Mutating a nanobody against ThiS

The target is the thiamine biosynthesis protein ThiS from an unclassified Acidocella, and the binder is a 120-residue nanobody (VHH).

Target sequence: MGKTLTFFRRNLKGTTLTKLRLNVNDEPREVTAGASVAELLAELGLDTRKVAVERNREIVPRSTYAKVRLAEGDALEIVHFIGGG

Starting nanobody: QVQLQESGGGLVQAGGSLRLSCAASGSISGADAVGWYRQAPGKQRELVAAIFDDDGTYYANSVKGRFTISRDNAANTVYLQMNSLKPEDTAVYYCNVVRLTGGGKLDHYWGQGTQVTVSS

Predicted structure:
Amino acid sequence: MGKTLTFFRRNLKGTTLTKLRLNVNDEPREVTAGASVAELLAELGLDTRKVAVERNREIVPRSTYAKVRLAEGDALEIVHFIGGG
Amino acid sequence: QVQLQESGGGLVQAGGSLRLSCAASGSISGADAVGWYRQAPGKQRELVAAIFDDDGTYYANSVKGRFTISRDNAANTVYLQMNSLKPEDTAVYYCNVVRLTGGGKLDHYWGQGTQVTVSS
Repeated sequence: MGKTLTFFRRNLKGTTLTKLRLNVNDEPREVTAGASVAELLAELGLDTRKVAVERNREIVPRSTYAKVRLAEGDALEIVHFIGGG
Repeated sequence: QVQLQESGGGLVQAGGSLRLSCAASGSISGADAVGWYRQAPGKQRELVAAIFDDDGTYYANSVKGRFTISRDNAANTVYLQMNSLKPEDTAVYYCNVVRLTGGGKLDHYWGQGTQVTVSS
């Protein structure tokens, strides 16, 4: 019986979510620490197949969006394009 | 470590063409992206063109329709065909290879650059 492990309340320390401050297309934006490029694109409502992303003036390959983590002060340029290329 | 060596730069009149080559010392077939950047005097380096590992391409607006990036994985070589050159294209052109490593880190490998000068 996971009985009732829920009956005691626990003060969870260290659970404060830290925000990162980014510059996206020259506008300030915040994301939760640990967010990937893919998660940023999802928050912006962008289709990962229809954009190109530079981080700090270097291309981020589309296949890596989910694995590349954002950092405080990152500058991103996101360019939309339609079509395969 | 991948070493990159650009070639094919030079002096050309406006309206002319050049083909840049970038020879890699190691395999580029596993790269997550390959691309070309350029840096004009007094300006920051800018991305010109890239090929991703899904063969999709990217071109900066200033070069669309004039430049074509390609690669030959068997030859470990990346190319940039530059047509209808303008004086504004004058810059040092750099080849770039990108690999994702463990921990979500991107490693960028750069060539030494080749000068392209377009006279009016």

The site centres on the target's stretch from Arg57 to Val68, a loop and a short helical region, and extends to its C-terminal residues around Phe81. Numbering is sequential along each chain, not an antibody scheme, and residues are the nanobody's unless assigned to the target. All structures and binding effects here are computed, and none is measured in a laboratory. Each trial is compared with the reference, the best design up to that point.

1. L100F, in CDR3, leaves predicted binding about the same. Leu100 rests against the target's Thr64 and Lys67. Phenylalanine keeps both and reaches target Val68, while Gly104 gains a backbone hydrogen bond with target Arg69. The ring fits, but the extra contacts bring no evident benefit, and the starting design remains the reference.

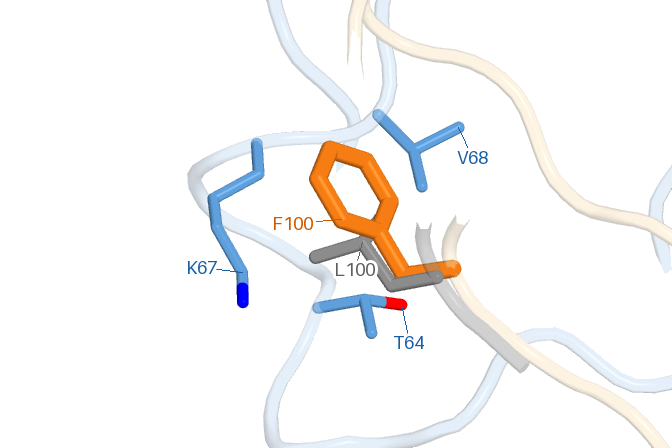
L100F beside target Thr64, Lys67 and Val68, with the old side chain gray, the new one orange and target residues blue. These views use one predicted model apiece and draw its polar contacts as dashes; a bond that most other predictions lack is treated as absent in the text.

2. With F52Y in CDR2 and V98L in CDR3, the nanobody is far less likely to bind, by the model. Phe52 lies against target Ile59, Pro61 and Arg62, and Val98 also meets that proline. The variant has no reliable placement on the target. Both side chains grow, so crowding is plausible, but their effects cannot be separated here.

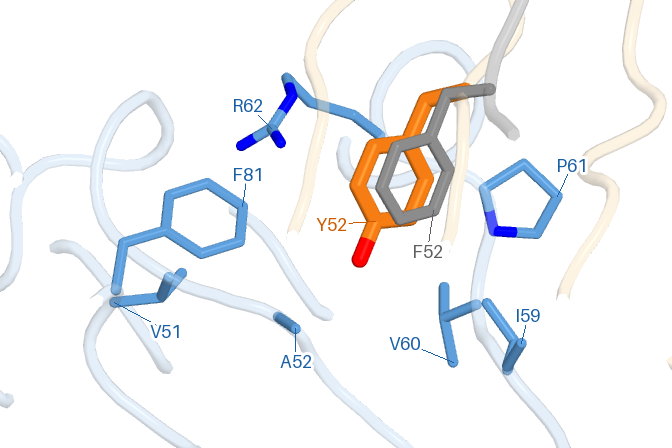
F52Y with target Ile59, Pro61, Arg62 and Phe81.

3. Y59F in CDR2 and V98T in CDR3 together give a better predicted binder. Neither tyrosine nor phenylalanine at 59 holds a steady contact with the target. Threonine, a branched residue of about valine's size but with a hydroxyl, keeps the contact with target Pro61. These contacts do not explain the gain. Both mutations enter the reference.

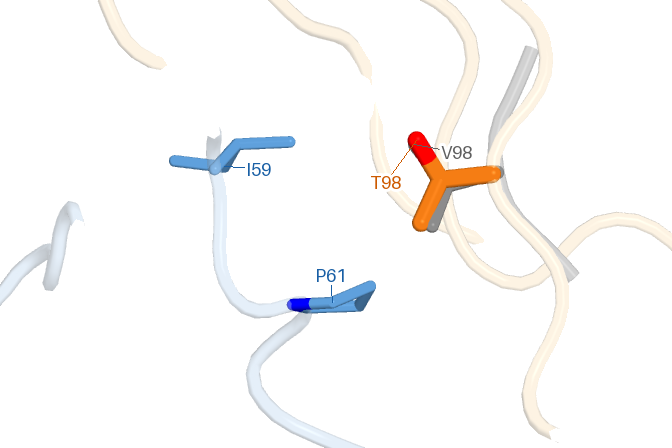
V98T beside target Ile59 and Pro61.

4. Y58R in CDR2, combined with L106Y in CDR3, is expected to reduce affinity greatly. Tyr58 covers target Ala52, Val79 and Phe81, while Leu106 nestles among target Val60, Pro61, Thr64 and Val68. The model cannot settle on a complex for the variant. A charge on the first nonpolar patch or a bulky ring on the second could be responsible.

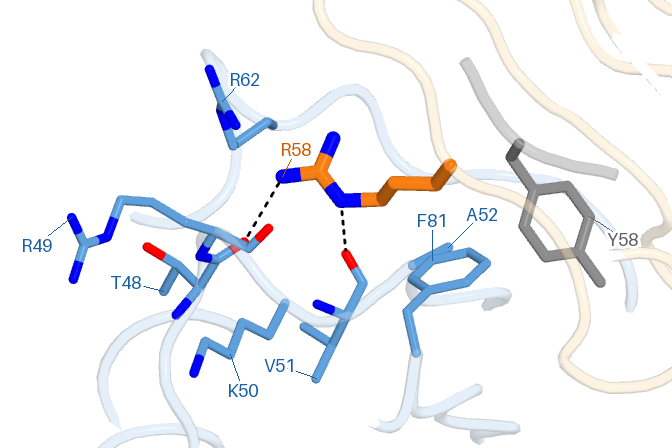
Y58R with nearby target residues, including Ala52, Arg62 and Phe81.

5. The CDR2 pair D54G and T57P makes a much poorer predicted binder. Gly54 loses the salt bridge to target Arg62, although neighbouring Asp55 takes it over. Thr57 grazes target Phe81, whereas Pro57 grazes target Gly85, and Tyr58 loses contact with target Val79. Glycine and proline both alter backbone preferences, so the loop may be distorted.

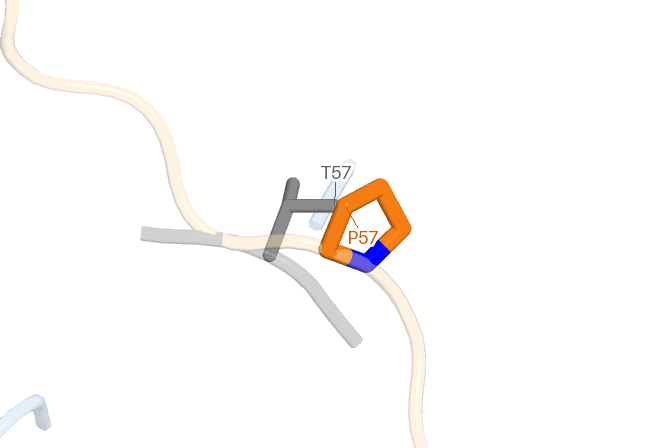
T57P, with no target residue close enough to be drawn.

6. Y58G alone is expected to enhance affinity. The ring's packing against target Ala52, Val79 and Phe81 gives way to light contact with target Phe81, Ile82 and Gly83. Elsewhere, Leu47 gains target Phe81, Ala33 gains target Ile59, and Arg45 adds a hydrogen bond to the backbone of target Arg57. Three interactions go: Tyr37 packing with target Glu58, Phe52 with target Pro61, and the Asp54 salt bridge. Removing the ring seems to let the nanobody seat differently, and Gly58 is carried forward.

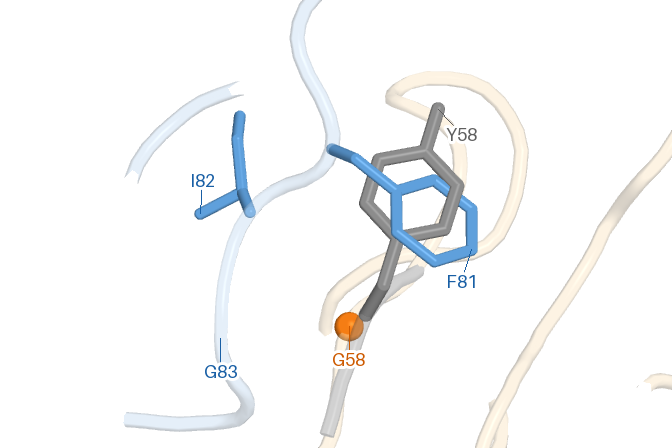
Y58G near target Phe81, Ile82 and Gly83, with the old binder laid onto the new pose.

7. D53P with T57F, both in CDR2, is less likely to bind, by the model. Asp53 only brushes target Ser63, and proline makes no lasting contact. Phe57 turns threonine's light contacts into packing on target Gly83 and Gly84, with a backbone hydrogen bond to the latter, but Phe59 loses target Gly83. Contacts with a presumably flexible glycine tail may be worth little, or proline may strain the loop.

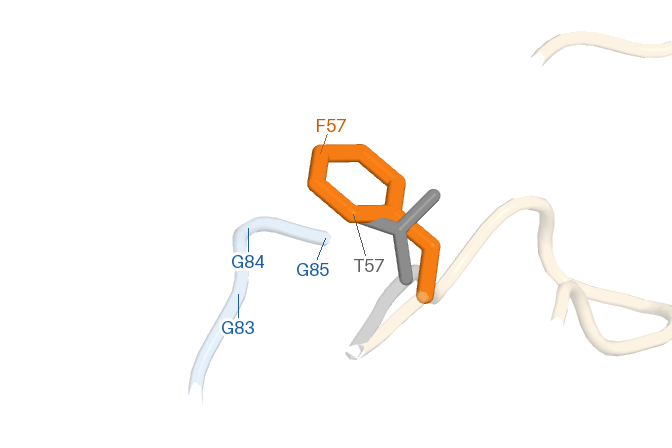
T57F beside target Gly83, Gly84 and Gly85.

8. N96L, at the base of CDR3, is expected to reduce affinity sharply. Asn96 makes only marginal contact with target Ile59, and the leucine variant has no dependable binding pose. Although a hydrophobic residue might seem suited to that neighbour, asparagine may matter for its fit or for polar support of the loop.

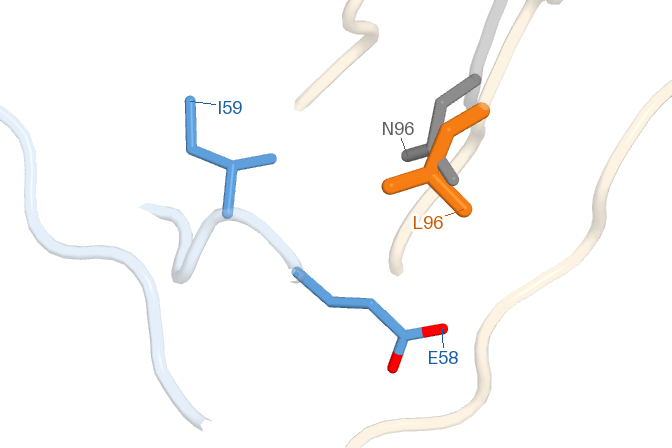
N96L near target Glu58 and Ile59.

9. A50T in CDR2 plus T98F in CDR3 yields a far poorer predicted binder. Ala50 sits against target Phe81, and Thr98 now touches both Ile59 and Pro61 of the target. No convincing complex emerges after the change. Both mutations add bulk where small residues already reach the target, so either may obstruct the approach.

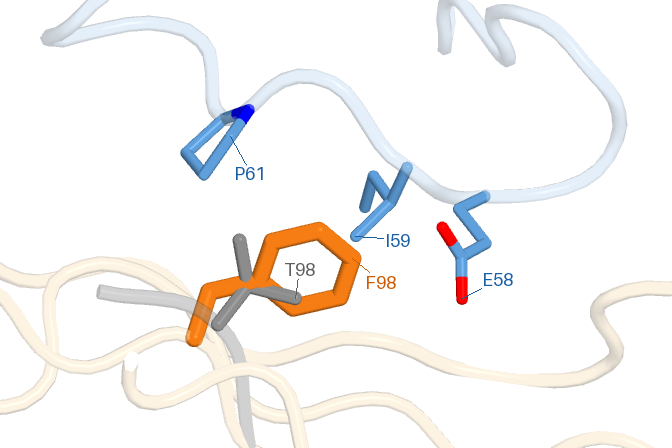
T98F near target Glu58, Ile59 and Pro61, with the variant laid onto the earlier design's pose.

10. The CDR3 mutations L100R and H108Q leave the nanobody much less likely to bind, by the model. Leu100 contacts target Thr64 and Lys67, and His108 lies against target Glu58. The variant's position is uncertain. Arginine could be repelled by the lysine, and glutamine lacks histidine's flat ring, but neither effect is isolated.

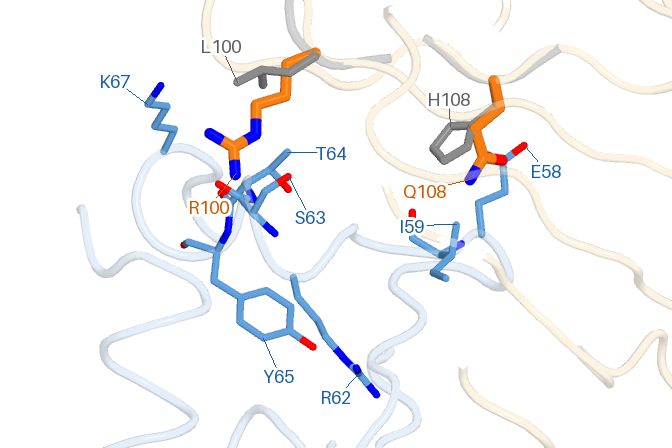
L100R and H108Q near target Glu58, Thr64 and Lys67, with the variant laid onto the earlier design's pose.

11. G58F is expected to reduce affinity by a large margin. In place of glycine's light contacts, phenylalanine covers target Ala52, Val79 and Phe81, as tyrosine did, and Phe52 regains target Pro61. The Ala33, Arg45 and Leu47 interactions gained in trial 6 all disappear. This reversal suggests that a ring at 58 packs well locally at the expense of the wider fit.

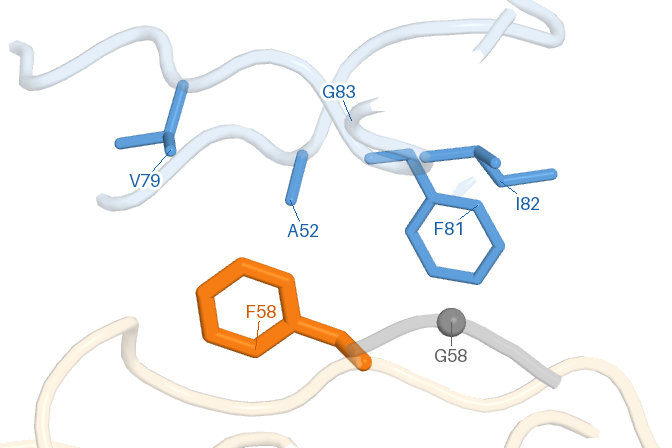
G58F with target Ala52, Val79, Phe81, Ile82 and Gly83.

12. Pairing T57V in CDR2 with H108M in CDR3 produces a much poorer predicted binder. Thr57 skims target Arg62, Gly83 and Gly84, while His108 meets target Glu58. The variant cannot be placed with confidence. Both mutations remove polar groups, and methionine may suit the acidic neighbour poorly, though the share of each is unknown.

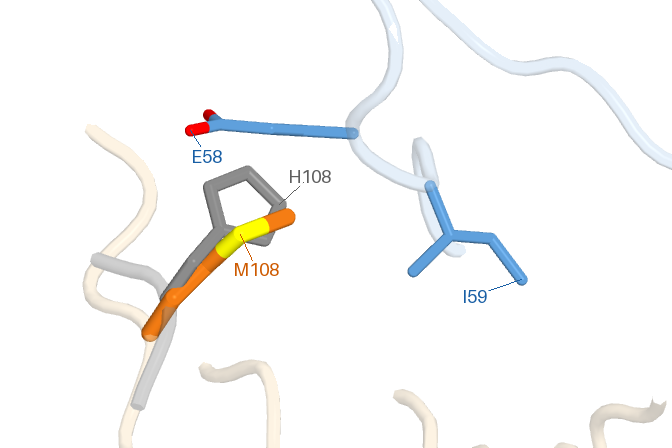
H108M beside target Glu58 and Ile59.

13. With N96G and T98F in CDR3, binding is far less likely, by the model. Asn96 and Thr98 both border target Ile59, with Thr98 also on target Pro61, and the variant lacks a trustworthy pose. If shrinking 96 frees any room, it does not rescue this design. The ring at 98 may crowd the target, or glycine may loosen the loop.

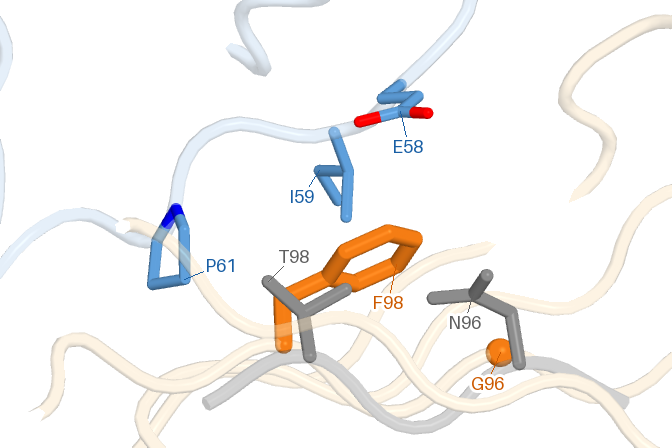
T98F and N96G near target Glu58, Ile59 and Pro61.

14. F52Y and D53N, adjacent in CDR2, are together expected to enhance affinity. Phe52 touches target Ile59, Arg62 and Phe81, whereas Tyr52 keeps only the arginine. Asn53 forms a hydrogen bond with target Ser63, which Asp53 only grazes in the reference. That bond may contribute, but neither mutation is tested alone. Tyrosine's acceptance here casts suspicion on V98L in trial 2, although the background differs. Both mutations join the reference.

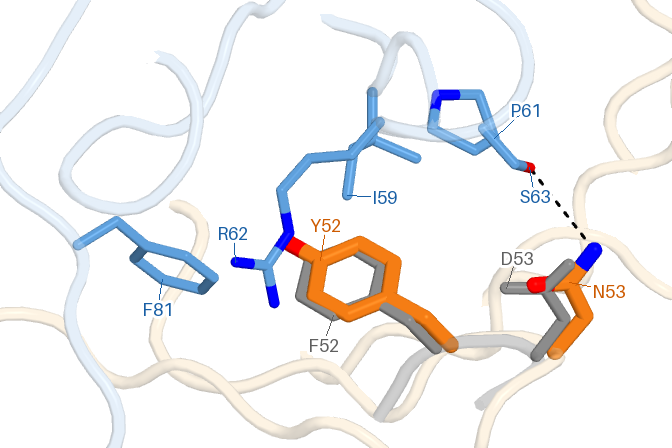
F52Y and D53N with target Ile59, Pro61, Arg62, Ser63 and Phe81.

15. N96R with L100K, both in CDR3, is a far poorer predicted binder. The model finds no credible arrangement to replace the contacts of Asn96 with target Ile59 and of Leu100 with target Thr64 and Lys67. Asn96 has now been replaced three ways, each time in a design with a large predicted loss. Lysine at 100 may also repel target Lys67, as suspected for arginine.

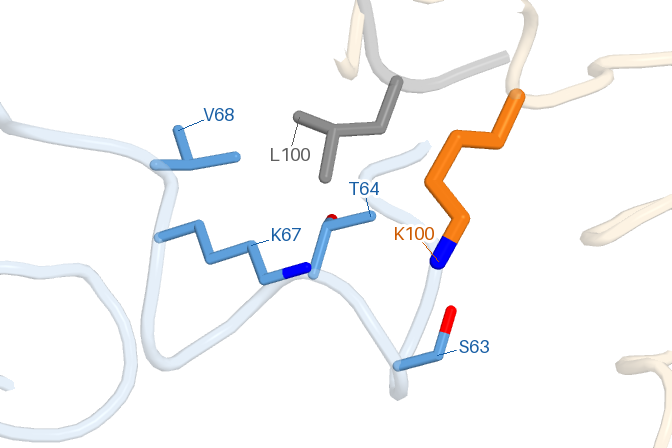
L100K near target Ser63, Thr64, Lys67 and Val68.

16. Y52D, in CDR2, is expected to reduce affinity. Tyr52 lies against target Arg62, which the shorter aspartate scarcely reaches. Opposite charges do not guarantee a salt bridge, and the broad face of a ring appears to serve better here.

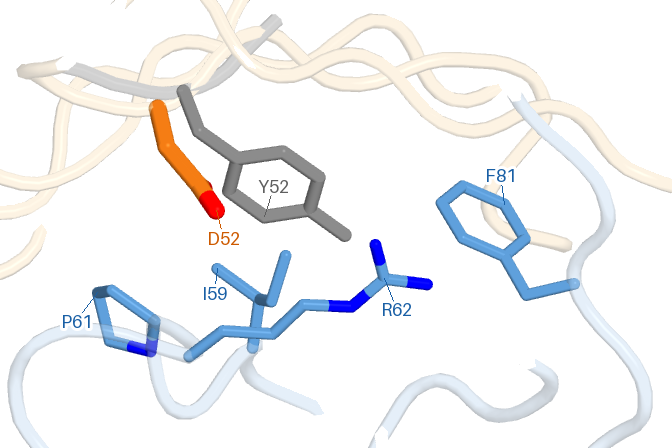
Y52D with target Ile59, Pro61, Arg62 and Phe81.

17. T98V and L100P in CDR3 make the nanobody much less likely to bind, by the model. In the reference these positions meet target Ile59 and Pro61, and target Thr64 and Lys67, respectively. The variant has no well-defined pose. Valine is accommodated in the starting design, so the likelier cause is proline, which restricts the backbone and lacks leucine's reach.

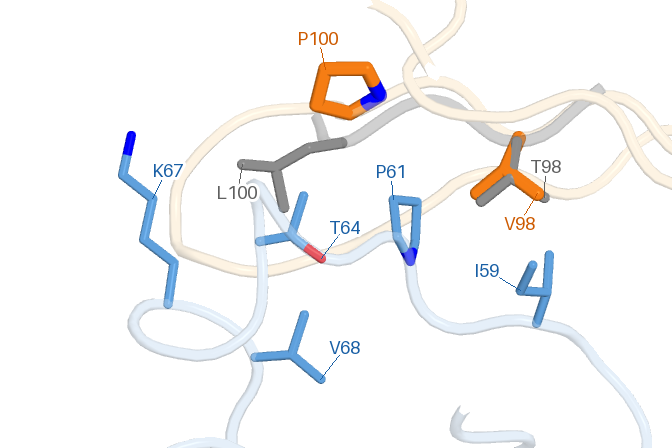
T98V and L100P near target Ile59, Pro61, Thr64, Lys67 and Val68.

18. A33D in CDR1 with G58A in CDR2 is expected to reduce affinity severely. Ala33 sits on target Ile59 and Pro61, and Gly58 lies close to target Phe81, Ile82 and Gly83. The variant's placement is unresolved. Burying a charge against nonpolar residues would be costly, and even a methyl at 58 might intrude, but the two are not distinguished.

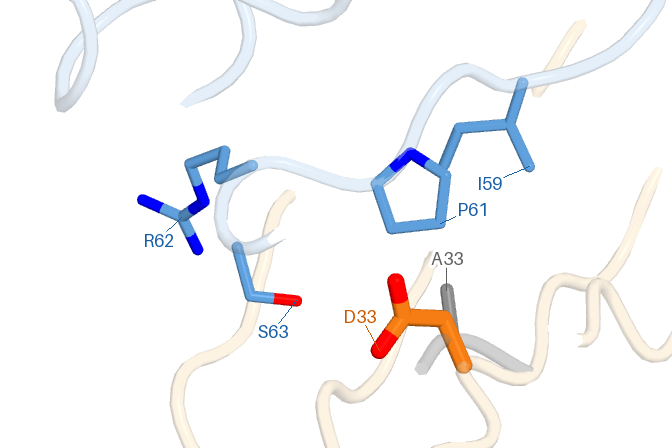
A33D near target Ile59, Pro61, Arg62 and Ser63, with the variant laid onto the earlier design's pose.

The best design overall comes from trial 14 and carries F52Y, D53N, Y58G, Y59F and V98T. It is a far better predicted binder than the start, and its interface is modelled with confidence.

Final nanobody: QVQLQESGGGLVQAGGSLRLSCAASGSISGADAVGWYRQAPGKQRELVAAIYNDDGTGFANSVKGRFTISRDNAANTVYLQMNSLKPEDTAVYYCNVTRLTGGGKLDHYWGQGTQVTVSS

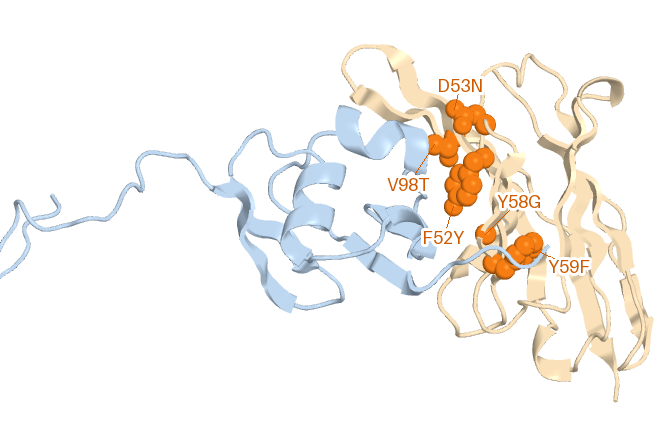
The final complex, with the target pale blue, the binder pale orange and side chains that differ from the start as orange spheres.

The predictions favor compact side chains against the target's Ile59, Pro61 and Phe81, supplied by Ala33, Leu47, Ala50 and Thr98, with glycine at 58 apparently allowing a better fit. They favor keeping Asn96, and hydrophobic residues along the target's Val60 to Val68 stretch: Leu106, and leucine or phenylalanine at 100. A ring at 52 suits target Arg62.

Polar contacts complete the modelled interface. Asp32 and Asn53 hydrogen-bond to target Ser63, while His108 and Trp110 meet target Glu58. Tyr37, Arg45 and Phe59 bond to the target's backbone at Ile59, Arg57 and Ile82, respectively.

Single mutations argue against a ring at 58, leucine at 96 and aspartate at 52. Paired mutations warn, less conclusively, against bulk at 50, 98 or 106, charge at 33, positive charge at 100, replacing His108, and proline at 53, 57 or 100. Throughout, the predictions favor a good fit across the whole site over extra contacts at any one residue.